A site that mixes glutamates and arginines with exposed nonpolar side chains asks a binder to accommodate both charges while packing against strands and their adjoining loops. Here that site lay on an Ig-like C2-type domain of human V-set and immunoglobulin domain-containing protein 10, and the binder was a nanobody. All structures and outcomes reflect a computed view of the interface, and none was measured at the bench.

Target sequence: PSLLSEPMKTCFTGGNVTLTCQVSGAYPPAKILWLRNLTQPEVIIQPSSRHLITQDGQNSTLTIHNCSQDLDEGYYICRADSPVGVREMEIWLS

Starting nanobody: QVQLVESGGGLVQPGRSLRLSCAASGYDLDNVKRAWYRQAPGKQRELVASIRDLAGANYADSVKGRFTISRDNGKNTVYLQMNSLKPEDTAVYYCNVDDTEYWGQGTQVTVSS

In silico complex, binder last:
Amino acid sequence: PSLLSEPMKTCFTGGNVTLTCQVSGAYPPAKILWLRNLTQPEVIIQPSSRHLITQDGQNSTLTIHNCSQDLDEGYYICRADSPVGVREMEIWLS
Amino acid sequence: QVQLVESGGGLVQPGRSLRLSCAASGYDLDNVKRAWYRQAPGKQRELVASIRDLAGANYADSVKGRFTISRDNGKNTVYLQMNSLKPEDTAVYYCNVDDTEYWGQGTQVTVSS
Repeated sequence: PSLLSEPMKTCFTGGNVTLTCQVSGAYPPAKILWLRNLTQPEVIIQPSSRHLITQDGQNSTLTIHNCSQDLDEGYYICRADSPVGVREMEIWLS
Repeated sequence: QVQLVESGGGLVQPGRSLRLSCAASGYDLDNVKRAWYRQAPGKQRELVASIRDLAGANYADSVKGRFTISRDNGKNTVYLQMNSLKPEDTAVYYCNVDDTEYWGQGTQVTVSS
């Protein structure tokens, strides 16, 4: 499968930003996970009041509310997990 | 199904160098995390180094400055350059993809006078 996402996004302090990850070429549909590259091992982002995660078929979004440079800047990973393999994209949020 | 094959281990004297290689198949590795772990007899497997394309590399404190992880773009191979080897580095070294359950057979590194 192939992943499609914008390689970087910008969020102004106090605003919201949406990261989008789309999988193509996968049958059956891949499971999409969001990870934060802040620690080792990397942690899977769980839905919360500041993190809304949706998935509609082969599209997933991660919306970050009330952005803060100190908390939210960095690399996020979109991971598509399917029976035929795993593909990932690194997305820079500033 | 991912398959991982480590190579390059051996017996060396303290202070010498070795370069480990890990070839992978069944995965496109251009965008996935690659890692080296090691396990000494009677001890738990520990992370040695990991690398992502954009976010970069991480190292265990015990090897920082002596070991370098790298990958060859367009080839499904990751490397571990191990300099200034110490007896404490003696272990079986394993490569891993994305902290998955898939591990290679490992390659033995023995550092002894």

Residues were numbered sequentially along each chain, not by an antibody scheme, and belong to the binder unless marked as the target's. Each mutant was made from and compared with the working design, the best so far, which was initially the starting nanobody.

The first mutant was N31→R + R52→Y + A55→R. In CDR1, N31 had grazed target E88 and E90. In CDR2, R52 had formed salt bridges with target E42 and E88 and lain against target I77 and E90, while A55 had touched target Y75 and shared a backbone hydrogen bond with target E90. The modelled interface deteriorated sharply, and the nanobody could not be placed reliably. Loss of the salt bridges was a plausible cause, although the three mutations were not separated.

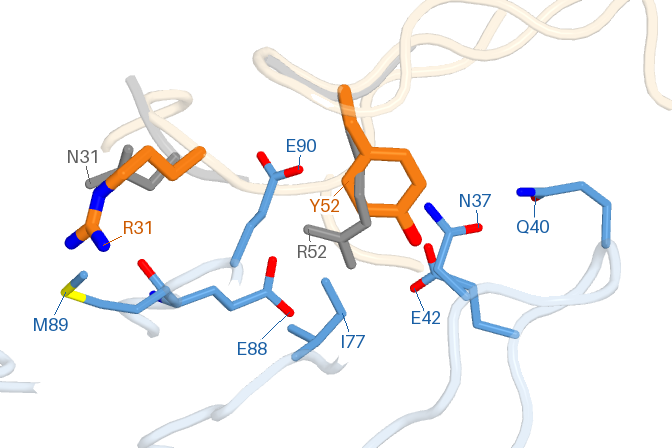
N31→R and R52→Y overlaid on the earlier pose near target E42, I77, E88 and E90, with old side chains gray, new ones orange and target residues blue. Dashes in these pictures mark polar contacts in a single prediction; the description keeps to bonds found in a majority of the models.

R52→G + L54→W + D98→L replaced the same arginine and two other contact residues. L54 had rested on target Y75 and E90, with a backbone hydrogen bond to the latter. D98, in CDR3, had formed a salt bridge with target R79 but sat near the like charge of target E88. A large deterioration followed, leaving no dependable pose. Glycine could supply none of the arginine's side-chain contacts, and tryptophan may have been too bulky.

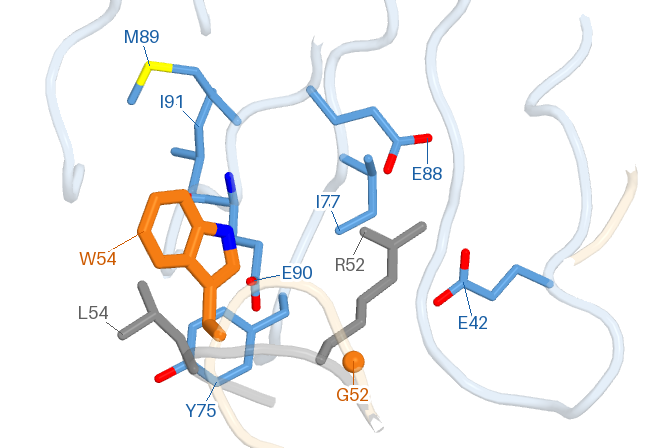
R52→G and L54→W overlaid on the earlier pose near target E42, Y75, E88 and E90.

In K33→R + D98→A + D99→L, both CDR3 aspartates were removed. K33 had hydrogen-bonded to target Q40, D98 had paired with target R79, and D99 had only brushed target P41 and E42. The modelled interface improved, and this mutant became the working design. R33 kept the bond to target Q40 and added a backbone hydrogen bond with target E88. A98 made a backbone hydrogen bond with target R79 and packed against target V86, whereas L99 scarcely reached target R79. In CDR1, Y27 exchanged packing on target V86 for a hydrogen bond to its backbone, D28 lost its salt bridge to target R87, and both D28 and D30 gained backbone hydrogen bonds with that arginine. Removing negative charge near the target's glutamates may have outweighed the lost salt bridges, but no single mutation could be credited.

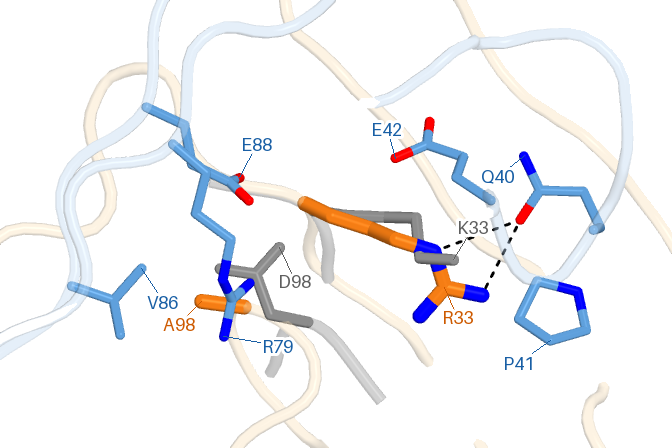
D98→A and K33→R with target Q40, R79, V86 and E88.

R33→K + L54→I restored lysine where arginine had bonded to target Q40 and E88, and altered the branching of the leucine beside target Y75 and E90. The modelled interface deteriorated greatly, with no trustworthy contacts to inspect. Lysine had been accommodated in the starting nanobody, which cast some suspicion on the β-branched isoleucine, though losing the guanidinium group could also have mattered.

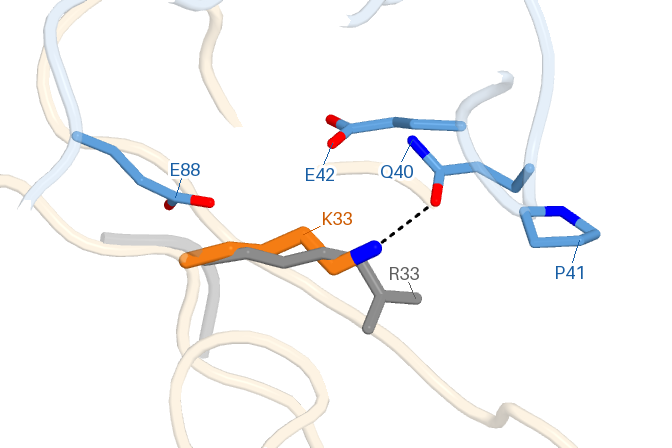
R33→K with target Q40, P41, E42 and E88.

R52→A alone truncated the side chain that had bridged target E42 and E88 and lain along target I77 and E90. The result was a severe deterioration and an uncertain pose. This isolated the importance of R52, which probably supplied both a countercharge for the glutamates and a long aliphatic stem for packing.

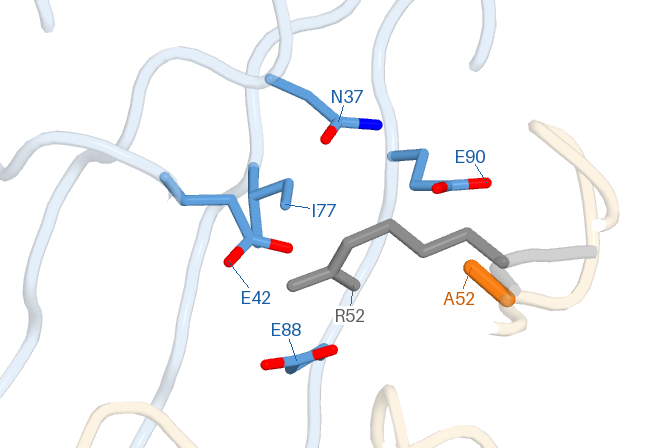
R52→A with target E42, I77, E88 and E90.

Y27→F + A55→T changed the tyrosine bonded to the backbone of target V86 and the alanine against target Y75 and E90. Despite the modest chemical differences, the modelled interface deteriorated markedly and no reliable arrangement emerged. The missing hydroxyl at position 27, crowding by threonine at position 55, or both could have been responsible.

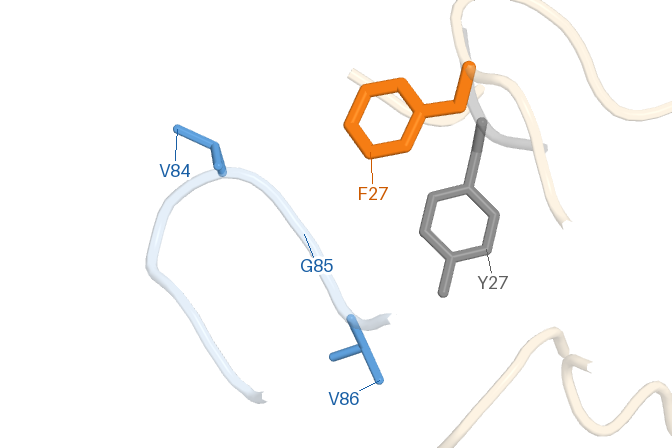
Y27→F overlaid on the earlier pose near target V84, G85 and V86.

Next came Y27→K + R33→E, at residues that had bonded to target V86 and to target Q40 and E88, respectively. The deterioration was large, and the nanobody's position became unclear. Glutamate at position 33 would probably have been repelled by target E88, although the loss of the aromatic ring could not be assessed separately.

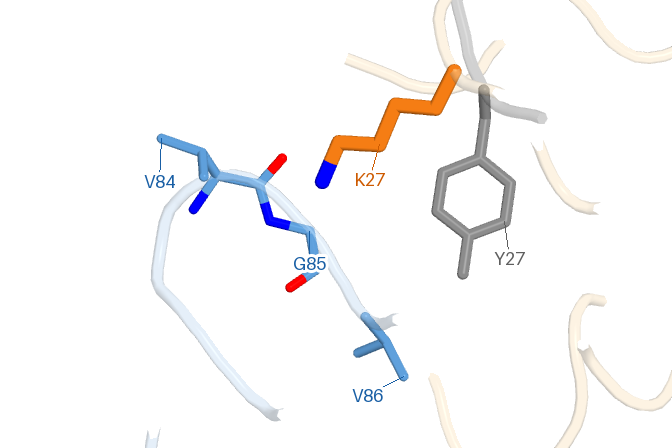
Y27→K overlaid on the earlier pose near target V84, G85 and V86.

A55→R was then tested by itself, replacing the methyl group that had met target Y75, near target E90. The modelled interface deteriorated steeply, without a convincing pose. A nearby glutamate was thus no guarantee that arginine would help; the position probably lacked room for so long a side chain.

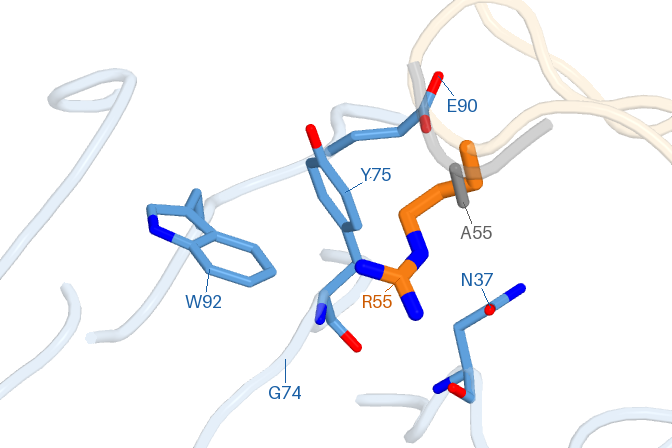
A55→R overlaid on the earlier pose near target Y75, E90 and W92.

N31→Y + L54→F + A98→Y introduced three aromatic rings. N31 had lightly touched target R87, E88 and E90, L54 had lain on target Y75 and E90, and A98 had engaged target R79 and V86. This combination caused a major deterioration, and its contacts could not be assigned. Crowding was a reasonable explanation, since every replacement was larger.

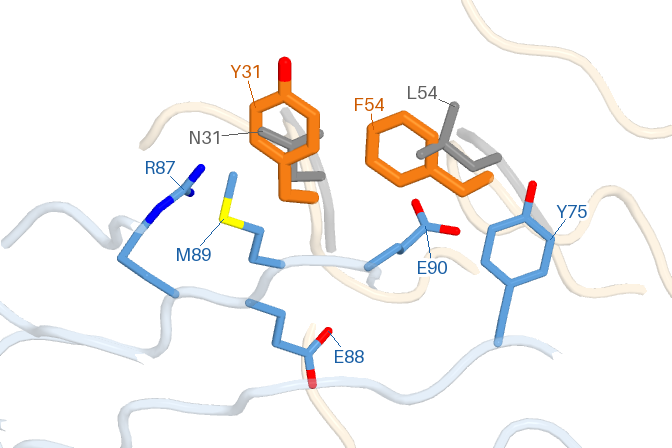
L54→F and N31→Y overlaid on the earlier pose near target Y75, R87, E88 and E90.

L99→M exchanged a residue in marginal contact with target R79. The modelled interface was essentially unchanged, and leucine was retained. Methionine only skimmed target L35, E42 and R79, suggesting that this peripheral position made little distinction between the two nonpolar side chains.

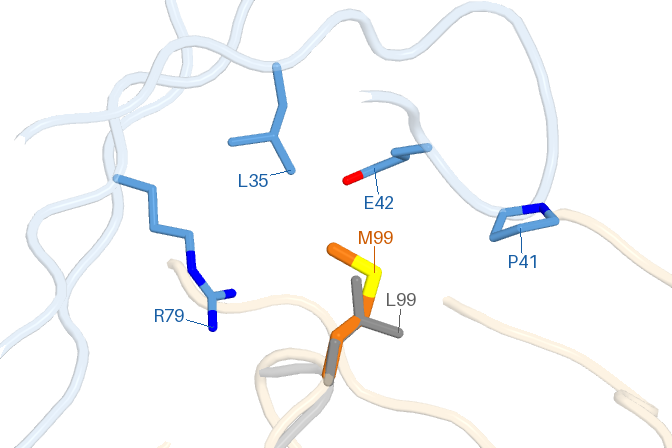
L99→M with target L35, P41, E42 and R79.

With R52→N + L54→I, the mutations fell on the partner of target E42 and E88 and on the leucine against target Y75 and E90. The modelled interface deteriorated heavily, and no credible complex was predicted. Asparagine, short and neutral, could not have kept the salt bridges, and isoleucine may have added to the cost.

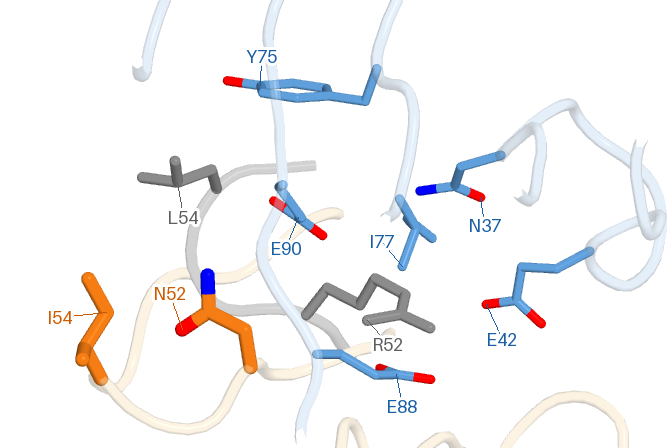
R52→N and L54→I with target E42, Y75, E88 and E90.

L54→G + N58→Q removed the side chain lying on target Y75 and E90 and lengthened one that had packed against target Q40. A pronounced deterioration left the pose in doubt. Glycine probably sacrificed packing and loosened CDR2, but a contribution from glutamine was not excluded.

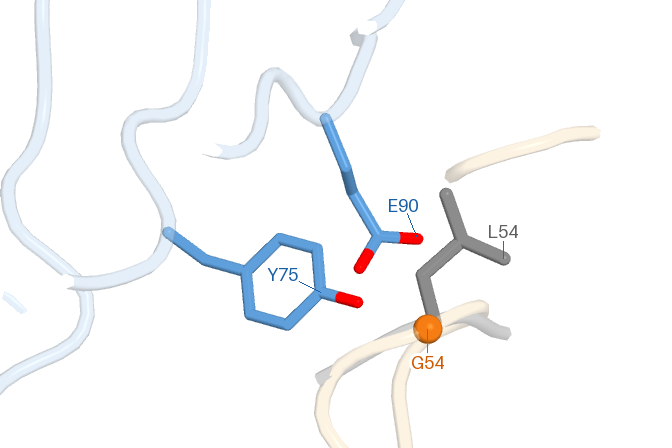
L54→G overlaid on the earlier pose near target Y75 and E90.

R52→E + D53→G reversed the charge facing target E42 and E88 and removed an aspartate that had shared a backbone hydrogen bond with target E90 while lying near its carboxylate. The modelled interface deteriorated drastically, giving no settled placement. Repulsion between E52 and the target's glutamates likely overwhelmed any relief from neutralizing position 53.

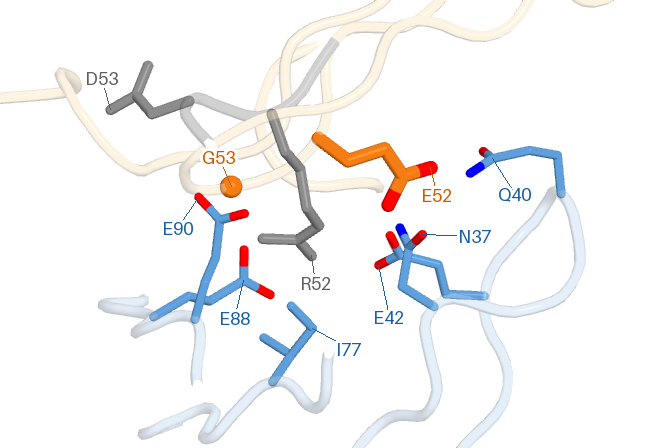
R52→E and D53→G overlaid on the earlier pose near target E42, E88 and E90.

D53→E + A98→P lengthened the acid beside target E90 and replaced the alanine contacting target R79 and V86. The modelled interface held about level, so neither mutation was kept. Both backbone hydrogen bonds survived, and the close approach of like charges at position 53 disappeared, but P98 did not pack on target V86. Y27 traded its hydrogen bond for packing along target V84, G85 and V86, and D30 lost its backbone bond with target R87. These gains and losses may have cancelled.

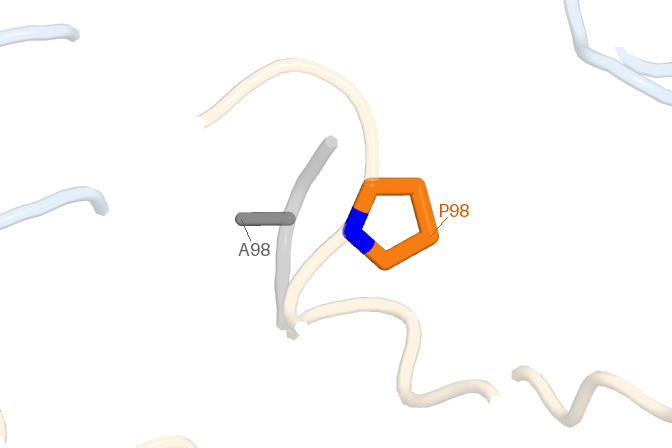
A98→P with the old binder overlaid on the new pose and no target residue near enough to draw.

Y27→N + D28→P + L54→Y altered two CDR1 residues that had hydrogen-bonded with target V86 and R87, along with the leucine on target Y75 and E90. The modelled interface deteriorated strongly, and its geometry was unreliable. Proline may have disturbed the backbone bonding of CDR1, while asparagine may have been too short and tyrosine too large.

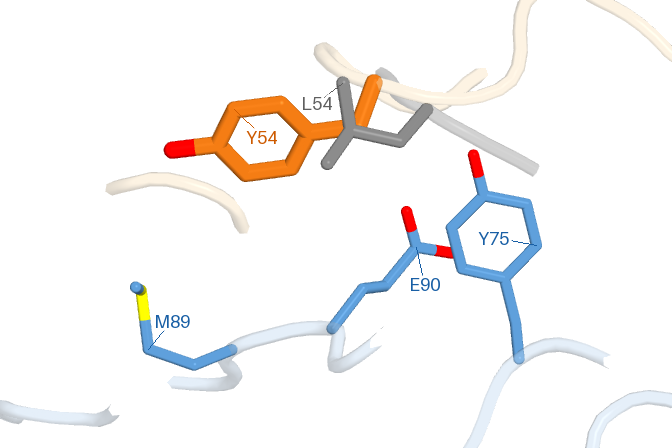
L54→Y with target Y75, M89 and E90.

T100→S + E101→D trimmed two CDR3 side chains. T100 had made glancing contact with target R79 and V86, and E101 had had no persistent partner on the target. The modelled interface improved, and both mutations entered the working design. Neither new residue contacted the target steadily, although R33 gained packing against target P41. The contacts did not readily explain the gain, which may have been indirect.

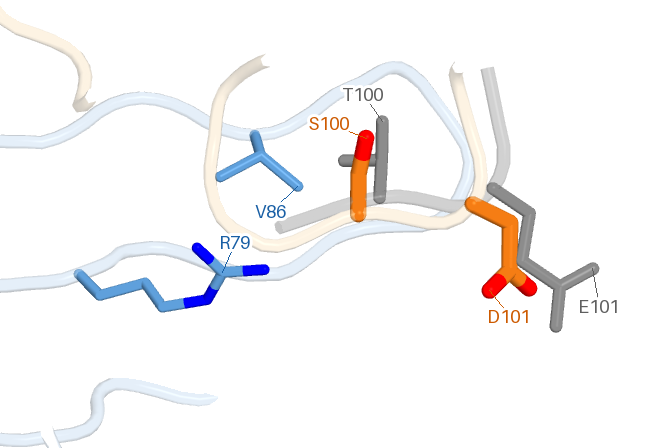
T100→S and E101→D with target R79 and V86.

R33→T shortened the residue that by then engaged target Q40, P41 and E88. This one mutation brought a large deterioration and left no well-defined pose. Threonine presumably lacked the reach to span those partners, as well as the positive charge suited to their acidic surroundings.

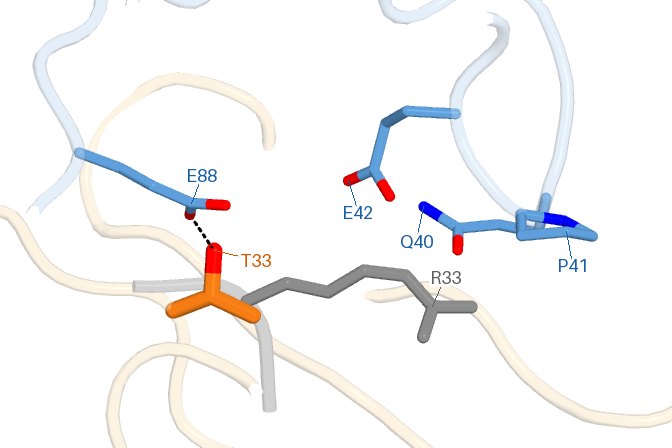
R33→T with target Q40, P41, E42 and E88.

D53→N converted to an amide the aspartate that had shared a backbone hydrogen bond with target E90. The modelled interface improved, and the mutation was carried forward. N53 preserved that bond. Farther away, Y27 packed on target V84 and G85 and D28 paired backbone to backbone with target V84, while the earlier hydrogen bonds of Y27 to target V86 and of D28 and D30 to target R87 were lost. Removing a charge near the glutamates while conserving side-chain shape was the likely benefit, though it did not directly account for the shift in CDR1.

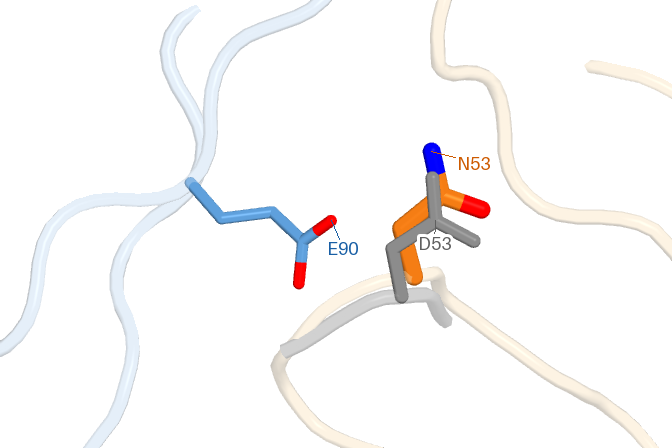
D53→N with target E90.

R34→M + N53→S replaced an arginine without lasting target contact and the asparagine bonded to target E90. The modelled interface deteriorated substantially, and the nanobody had no dependable placement. Serine may have supported the CDR2 conformation less well, or R34 may have had a structural role within the nanobody; the contacts did not distinguish these possibilities.

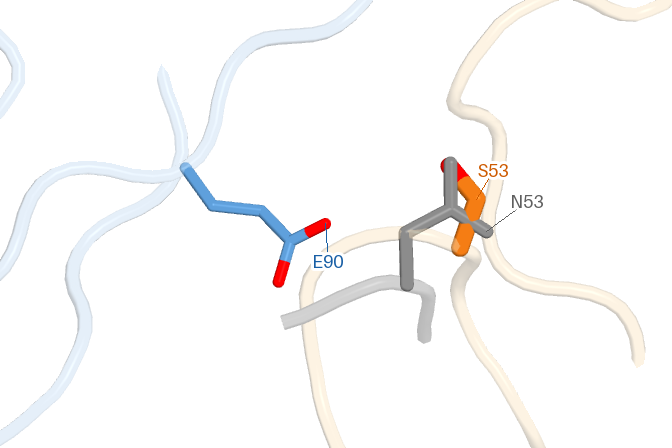
N53→S overlaid on the earlier pose near target E90.

The best design overall carried K33→R + D53→N + D98→A + D99→L + T100→S + E101→D. Its modelled interface was greatly improved over the start, although it was predicted with only moderate confidence.

Final sequence: QVQLVESGGGLVQPGRSLRLSCAASGYDLDNVRRAWYRQAPGKQRELVASIRNLAGANYADSVKGRFTISRDNGKNTVYLQMNSLKPEDTAVYYCNVALSDYWGQGTQVTVSS

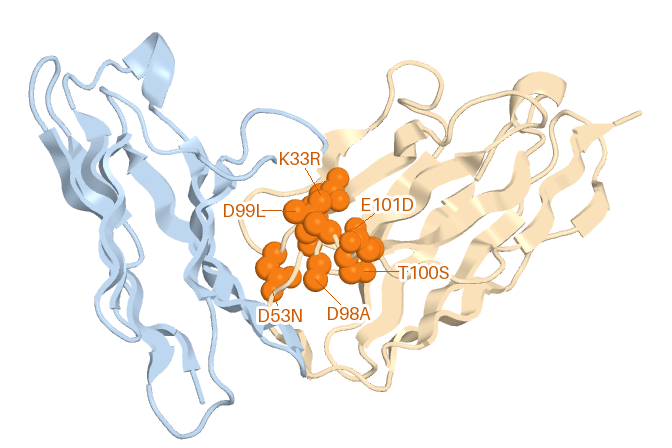
The final complex, with the target pale blue, the binder pale orange and side chains that differ from the start as orange spheres.

Taken together, the predictions favored long, positive side chains facing the target's acidic patch: R52 bridging target E42 and E88, and R33 reaching target Q40, P41 and E88. Single mutations supported both. Beside target E90 and Y75, they favored neutral asparagine at position 53, a small residue at 55 and leucine at 54, although that leucine was never changed alone. The best model also laid CDR1 along target V84 to E88, with Y27 packing and D28 and D30 providing backbone pairing and salt bridges to target R87. Small, uncharged residues suited position 98, and either leucine or methionine suited 99. The changes to avoid were shortening either key arginine or putting a bulky residue at position 55 and, on the weaker evidence of combined mutations, reversing those arginines' charge or reshaping position 54.